Mutating a minibinder against a DUF1376 domain-containing protein

The target was a DUF1376 domain-containing protein from Pseudomonadota.

Target sequence: MADLPEPLTPADCDLRDFQFMPLDVSRLRDSKLVSHVPPAQCFFAVILWCASWHQIPAASLPDDDIELARLAGFGFVVKEWKKVRSGALYGWMKCSDGRLYHPVVAEKAKDAWIAK

Starting binder sequence: GKSPQQIYDESAEKAGKLRTDAEFHELMFDIFAAFGVRRPGASPSTVFLDVNDLGELRAIFLRPLEVFEEAKAQ

Structure prediction before any mutation:
Amino acid sequence: MADLPEPLTPADCDLRDFQFMPLDVSRLRDSKLVSHVPPAQCFFAVILWCASWHQIPAASLPDDDIELARLAGFGFVVKEWKKVRSGALYGWMKCSDGRLYHPVVAEKAKDAWIAK
Amino acid sequence: GKSPQQIYDESAEKAGKLRTDAEFHELMFDIFAAFGVRRPGASPSTVFLDVNDLGELRAIFLRPLEVFEEAKAQ
């Protein structure tokens, strides 16, 4: 049984006053996400990056398909969310607080949090 | 910049002419670039996405996706 990594952003990392999340389009174009994941799932991956910006901690998501479906914009239609889940969660990792974290979004979130 | 309606209309038209996932990925990048805001001092490749407008971004993207999938299936 492997220990889960520590959360990638501080527990009080709250970016809800920061309306905009930065997206580096060139980095995205050259990423493994785009080369491994179909376009629809890539789009929802970016949507979830944005949704995590206003989560607490920032750059995290609940590990819960009902909540993930809502965050990705599927409302209560969890079945449709599950069709895109694998690509939409590409690069996310579960941490010891039971939440999912994305290292790249976390890097940006910490930069924004320090500037605050 | 382009209004959300302009992005929607133009993207749907372009999507009907695309046949490969790689082509559609490029359209997706164009949608992000048009919907996002650029800021002085930021990298020229970086746009800023308004987290409060995700519903609108989804609406803008889903129509071209539908058009692309229909065109590809023919």

Structures and outcomes alike came from computational predictions of the interface, and none was confirmed by experiment.

The first round introduced F32Y/L57K into the binder, and predicted affinity fell sharply, leaving the starting design as the running best. Binder Phe32 had rested against target Leu23, Leu28, Phe43 and Val46, and tyrosine lost Phe43. Binder Leu57 had touched target Phe43 and Ile47, whereas lysine found no lasting partner. Both mutations brought polar groups to a hydrophobic surface, where shedding their water was probably costly.

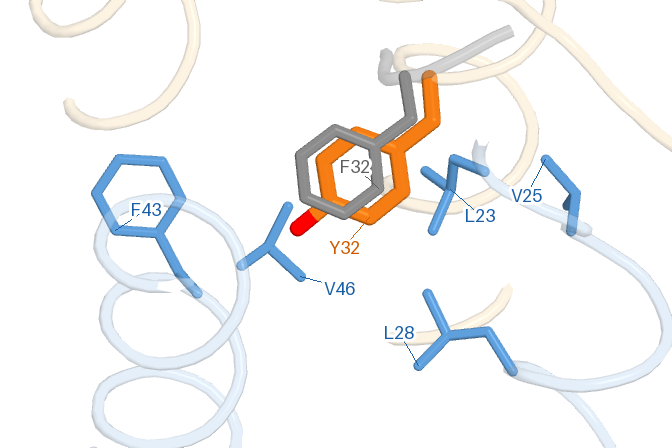
F32Y is shown near target Leu23, Leu28, Phe43 and Val46, with the old side chain gray, the new one orange and target residues blue. Only one of the repeated predictions is pictured each time, with dashes for its possible hydrogen bonds; a bond that most other predictions lack is treated as absent in the text.

In round two, F29V/V51H scored below the running best. Binder Phe29 had spanned target Val25, Leu28, Arg29 and Val34, and the shorter valine no longer reached Val34. Binder His51 kept the backbone hydrogen bond to target Gln19 and the contact with His54, but exchanged Cys50 and Trp53 for Ala51. Lost hydrophobic packing may have outweighed a new salt bridge between binder Asp30 and target Arg29.

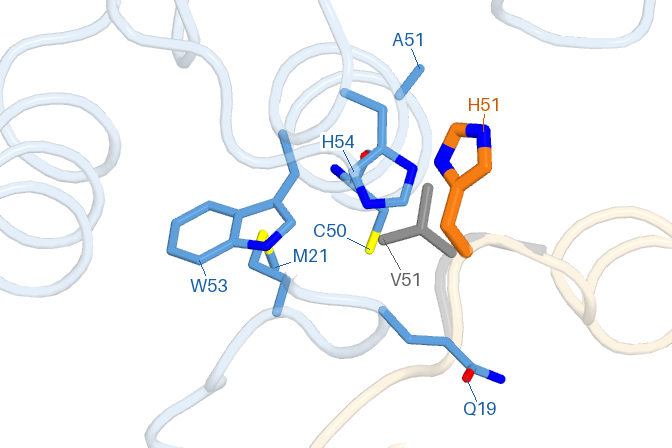
V51H is shown with target Gln19, Cys50, Ala51, Trp53 and His54.

Round three tested D21Y/F61W, which was computed to be strongly unfavorable. Binder residue 21 stayed against target Pro39. Binder Phe61 had touched target Ala40 and Phe43, but tryptophan retained only Phe43, and binder His25 lost its hydrogen bond to the backbone of target Val37. The added bulk may have disturbed the seating of the binder's second and third helices.

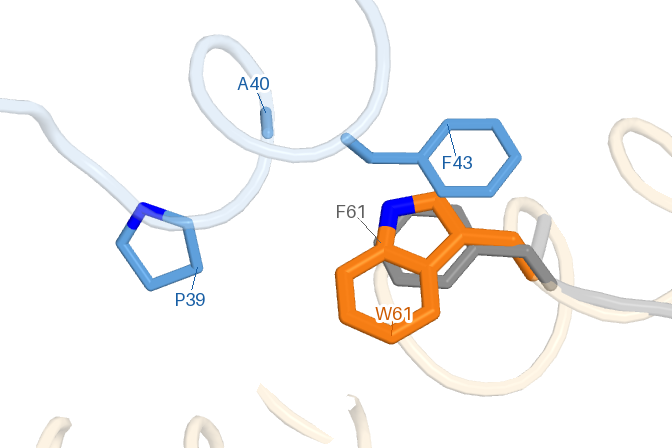
F61W is shown with target Pro39, Ala40 and Phe43.

With F48V/F61Q in round four, predicted affinity decreased greatly. The variant could not be placed reliably on the target, so its contacts were unknown. Binder Phe48 had covered target Phe20 and Pro22, and binder Phe61 had covered target Ala40 and Phe43. Removing both rings plausibly weakened two separate parts of the interface.

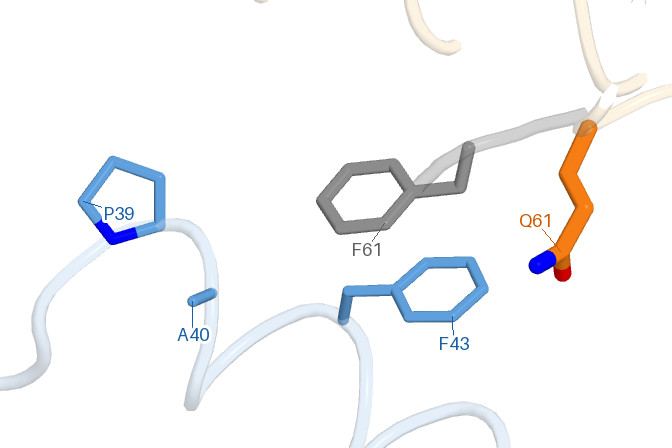
F61Q, laid onto the earlier design's pose, is shown with target Pro39, Ala40 and Phe43.

The fifth round's pair, D21E/F32R, scored far below the running best and also gave no trustworthy binding arrangement. The first mutation lengthened an acidic side chain that had lain beside target Pro39. The second put a charge where binder Phe32 had met target Leu23, Leu28, Phe43 and Val46. That seemed the likelier cause, although it was not tested alone.

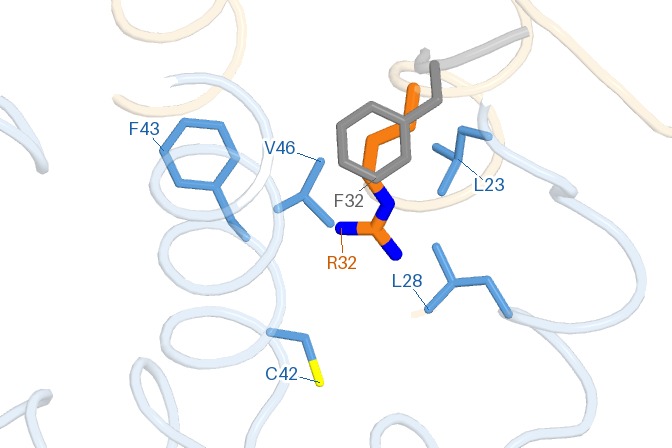
F32R is shown with target Leu23, Leu28, Phe43 and Val46.

Round six brought M28F/N52T, and predicted affinity fell steeply. Binder Phe28 kept methionine's contacts with target Cys42 and Phe43, while binder residue 52 still only grazed target Gln19 and His54. However, binder Phe32 and Leu57 lost target Phe43, which binder Leu62 now touched, and binder Phe61 lost target Ala40. A rigid ring in place of a flexible chain may have crowded its neighbors.

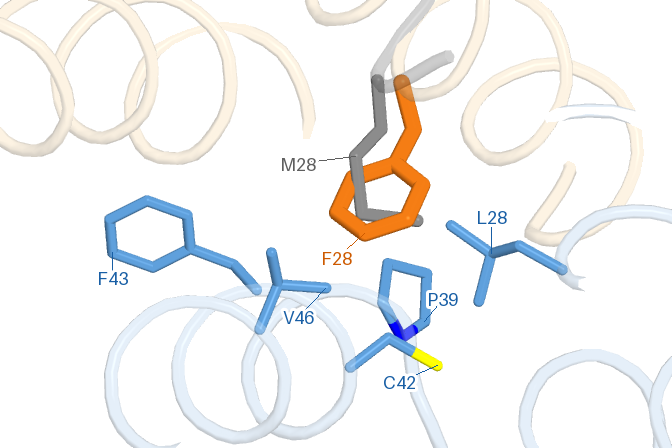
M28F is shown with target Pro39, Cys42, Phe43 and Val46.

In round seven, D50E/L57S was computed to be highly unfavorable, and the binder's placement became uncertain. Binder Asp50 had hydrogen-bonded to target Gln19 and touched Phe20, a geometry that the longer glutamate might not reproduce. Serine removed most of the hydrocarbon that binder Leu57 had presented to target Phe43 and Ile47. Either change could have contributed.

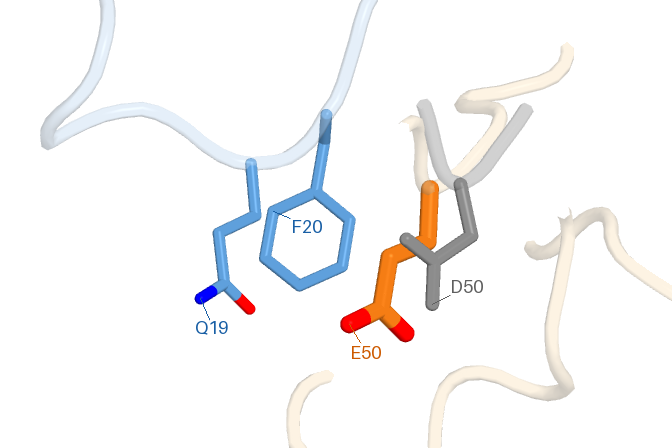
D50E is shown with target Gln19 and Phe20.

Round eight exchanged two hydrophobic side chains through F32L/L49F, and predicted affinity decreased sharply. Binder Leu32 reached only target Val46, giving up Leu23, Leu28 and Phe43. Binder Phe49 kept leucine's backbone hydrogen bond to target Met21 and its packing against Leu23 and Cys50, but binder Val47 and Val51 lost those two partners, respectively. Moving the ring from helix to strand apparently preserved hydrophobicity at the expense of fit.

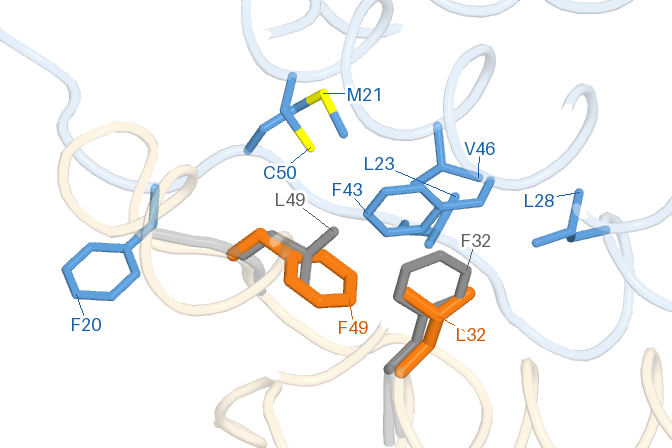
L49F and F32L are shown with target Met21, Leu23, Leu28, Phe43, Val46 and Cys50.

F29Q/V51Q, in round nine, scored far below the running best. Binder Gln29 retained target Leu28 and Arg29 but lost Val25 and Val34. Binder Gln51 kept valine's contacts and added a hydrogen bond to the backbone of target Cys50. That bond probably could not repay the cost of placing polar amides at two largely nonpolar sites.

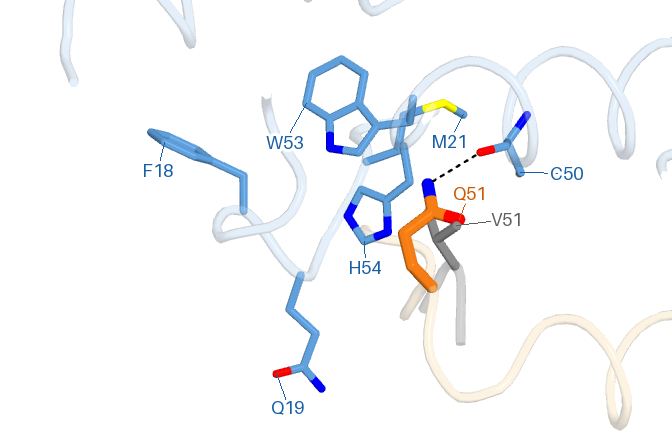
V51Q is shown with target Gln19, Cys50, Trp53 and His54.

In round ten, F29Y/R58Y was computed to be unfavorable, so the starting design remained the running best. Binder Tyr29 kept all of phenylalanine's partners. Binder Tyr58, like arginine, lay against target Phe43, Phe44 and Gly73, and it added a hydrogen bond to the Gly73 backbone. These contacts did not explain the decrease, though elsewhere binder Met28 lost target Phe43 and binder Phe61 lost target Ala40.

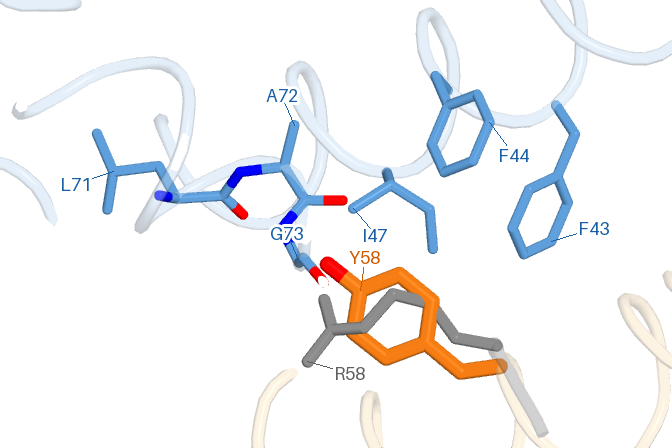
R58Y is shown with target Phe43, Phe44 and Gly73.

Round eleven tested F29L/A33R, and predicted affinity rose, making this variant the running best. Binder Leu29 held target Val25, Leu28 and Arg29 while giving up Val34. Binder Ala33 had made no consistent contact, whereas arginine reached target Val25, despite bringing its positive charge near target Arg29. Extra coverage of Val25 may have helped, but neither mutation could be credited separately.

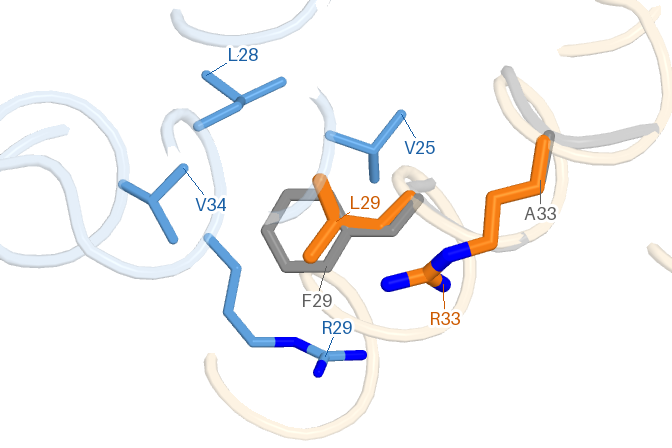
F29L and A33R are shown with target Val25, Leu28, Arg29 and Val34.

With F24M/A34D in round twelve, predicted affinity increased, and both mutations joined F29L/A33R in the running best. Binder Met24 touched target Pro39 as phenylalanine had, and binder residue 34 had no stable target partner before or after. The contacts offered no clear reason for the gain.

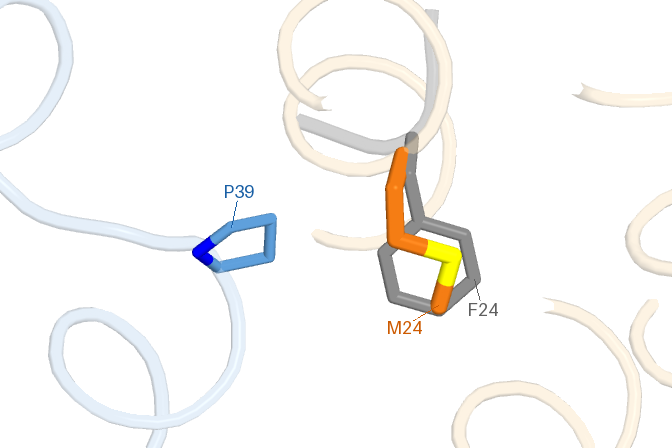
F24M is shown with target Pro39.

Round thirteen's L29I/V51T scored below the running best. Binder Ile29 kept target Arg29 but lost Val25 and Leu28, and binder Arg33 also lost Val25. Binder Thr51 stayed against target Cys50 and Trp53, replaced packing on His54 with a hydrogen bond, and added another to the Gln19 backbone. Isoleucine's branching near the backbone may have fitted poorly, and threonine's new bonds may merely have replaced bonds to water.

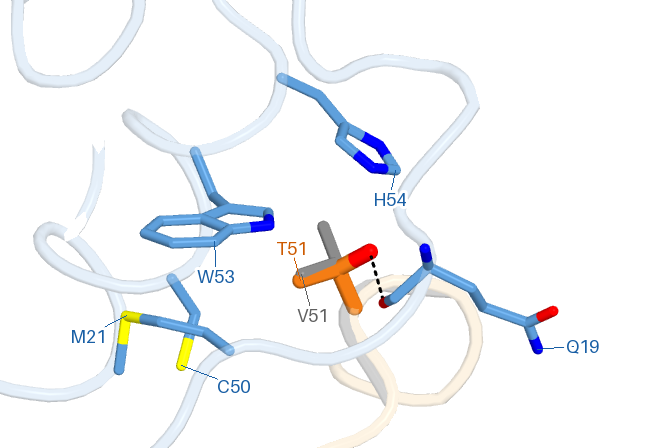
V51T is shown with target Gln19, Cys50, Trp53 and His54.

In round fourteen, L29M/L54I left predicted affinity essentially unchanged and was not carried forward. Binder Met29 preserved leucine's contacts with target Val25, Leu28 and Arg29, and binder Ile54 preserved those with target Ile47, Cys50 and Ala51. Both sites appeared to tolerate a similar hydrophobic side chain that covered the same surface.

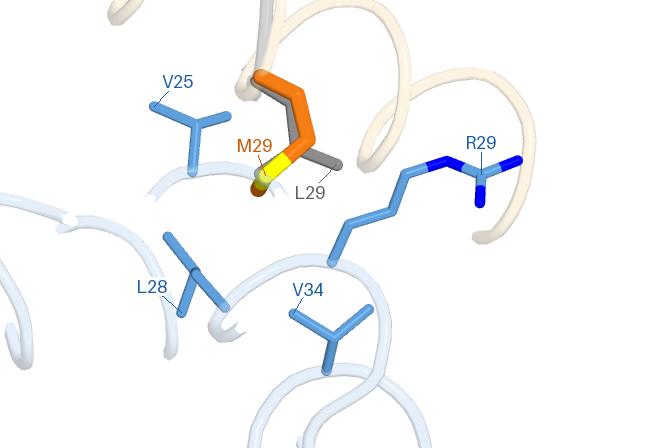
L29M is shown with target Val25, Leu28, Arg29 and Val34.

Round fifteen combined D21Y/L49A, and predicted affinity fell sharply. Binder Tyr21 touched target Pro38 as well as Pro39. Binder Ala49 kept the backbone hydrogen bond to target Met21 but lost leucine's packing against Leu23 and Cys50, probably leaving a cavity. Since D21Y had also accompanied the large decrease in round three, the loss could not be assigned to alanine alone.

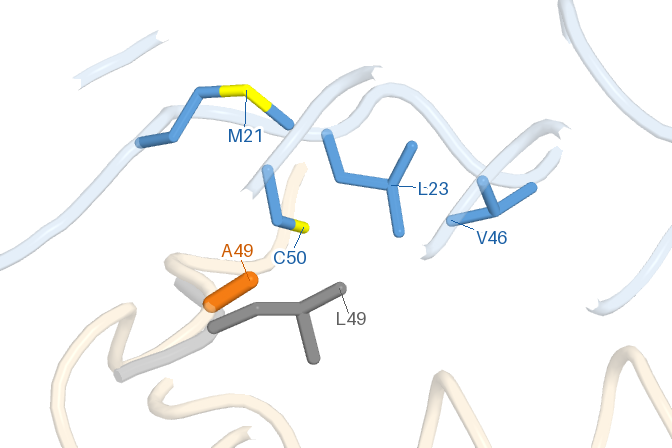
L49A is shown with target Met21, Leu23, Val46 and Cys50.

R33L/V51P, in round sixteen, scored about level with the running best and was not kept. Binder Leu33 touched target Val25 without placing a like charge near Arg29. Binder Pro51, lacking an amide hydrogen, lost the backbone bond to target Gln19 but still nestled against Cys50, Trp53 and His54. Relief of repulsion may have offset the lost bond, or both changes may have mattered little.

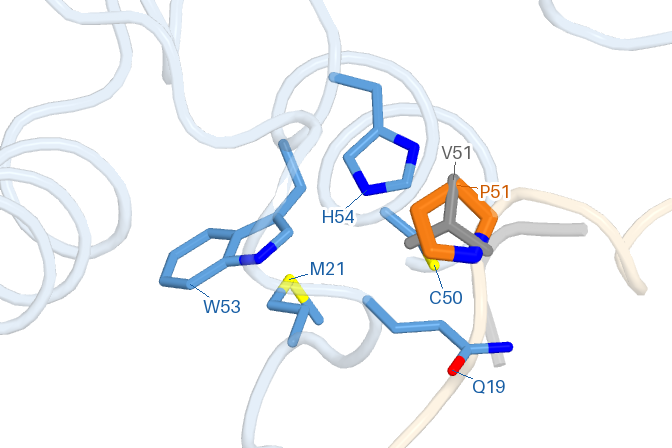
V51P is shown with target Gln19, Cys50, Trp53 and His54.

In round seventeen, P4Y/L29F was computed to be roughly neutral, and the running best stood. Binder residue 4 had no persistent target contact in either form, while the restored binder Phe29 regained target Val34. This suggested that leucine and phenylalanine served about equally here, and that F29L alone was unlikely to explain the gain in round eleven.

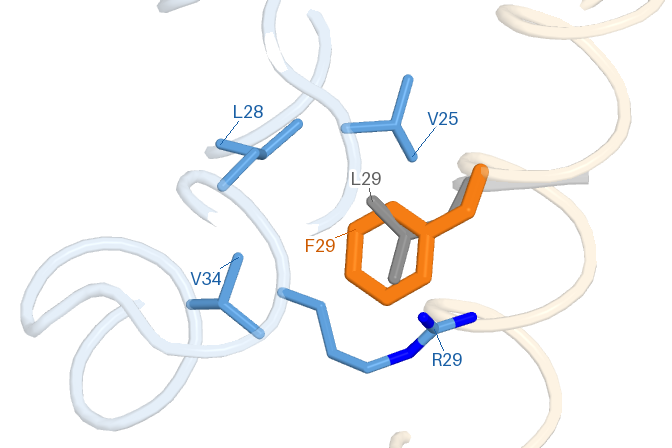
L29F is shown with target Val25, Leu28, Arg29 and Val34.

Round eighteen tested F32M/R33F, and predicted affinity decreased, so the pair was set aside. Binder Met32 retained target Leu23, Phe43 and Val46 but lost Leu28, while binder Phe33 kept arginine's contact with target Val25. Methionine may have filled the hydrophobic patch less completely than phenylalanine, although its effect was not isolated.

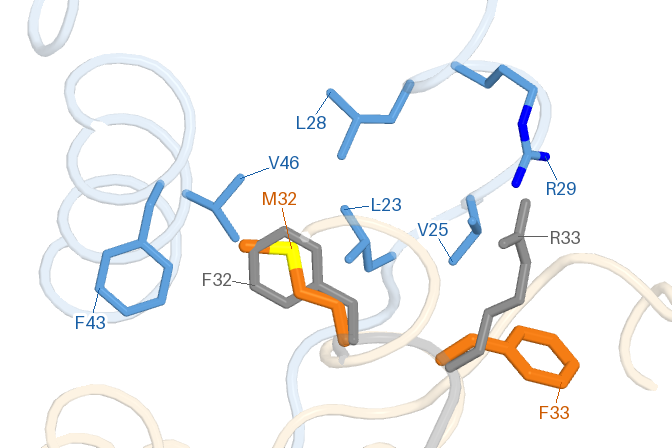
F32M and R33F are shown with target Leu23, Val25, Leu28, Phe43 and Val46.

The best design overall came from round twelve. It carried F24M/F29L/A33R/A34D, scored above the starting design and had a confidently predicted interface.

Final binder sequence: GKSPQQIYDESAEKAGKLRTDAEMHELMLDIFRDFGVRRPGASPSTVFLDVNDLGELRAIFLRPLEVFEEAKAQ

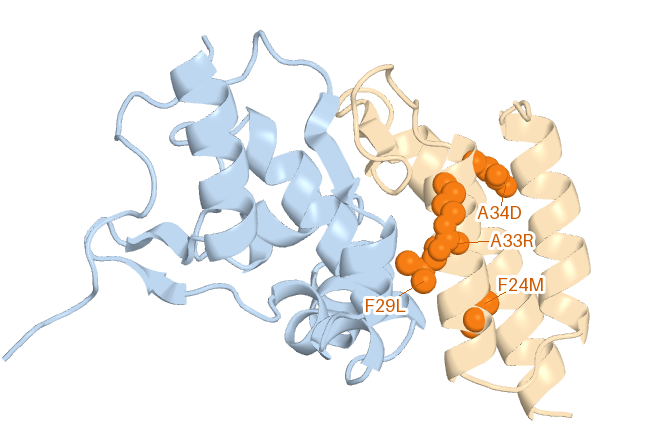
The whole final complex is shown with the target pale blue, the binder pale orange and the side chains that differ from the start as orange spheres.

Taken together, the predictions favored a binder that paired a strand with the target's backbone and covered the adjoining hydrophobic surface with two helices. Binder Ser45, Val47, Leu49 and Val51 made backbone hydrogen bonds to target Val25, Leu23, Met21 and Gln19, respectively, while binder Phe48 covered target Phe20 and Pro22. Binder Met28, Phe32, Leu57 and Phe61 surrounded target Phe43, and binder Leu49 bridged target Leu23 and Cys50. Polar contacts included hydrogen bonds from binder His25 and Arg58 to the target backbone and a salt bridge from binder Glu26 to target Arg29.

Because mutations came in pairs, preferences at single binder positions remained inferences. The predictions favored phenylalanine at 32, leucine at 49 and 57, and a compact nonpolar residue such as valine or proline at 51. Position 29 accepted leucine, methionine or phenylalanine, position 54 leucine or isoleucine, and position 33 an arginine or leucine reaching target Val25. The predictions disfavored polar or charged replacements in the hydrophobic contacts, even when they added hydrogen bonds, as well as valine or isoleucine at 29, smaller side chains at 32 and 49, and bulkier ones at 28 and 61.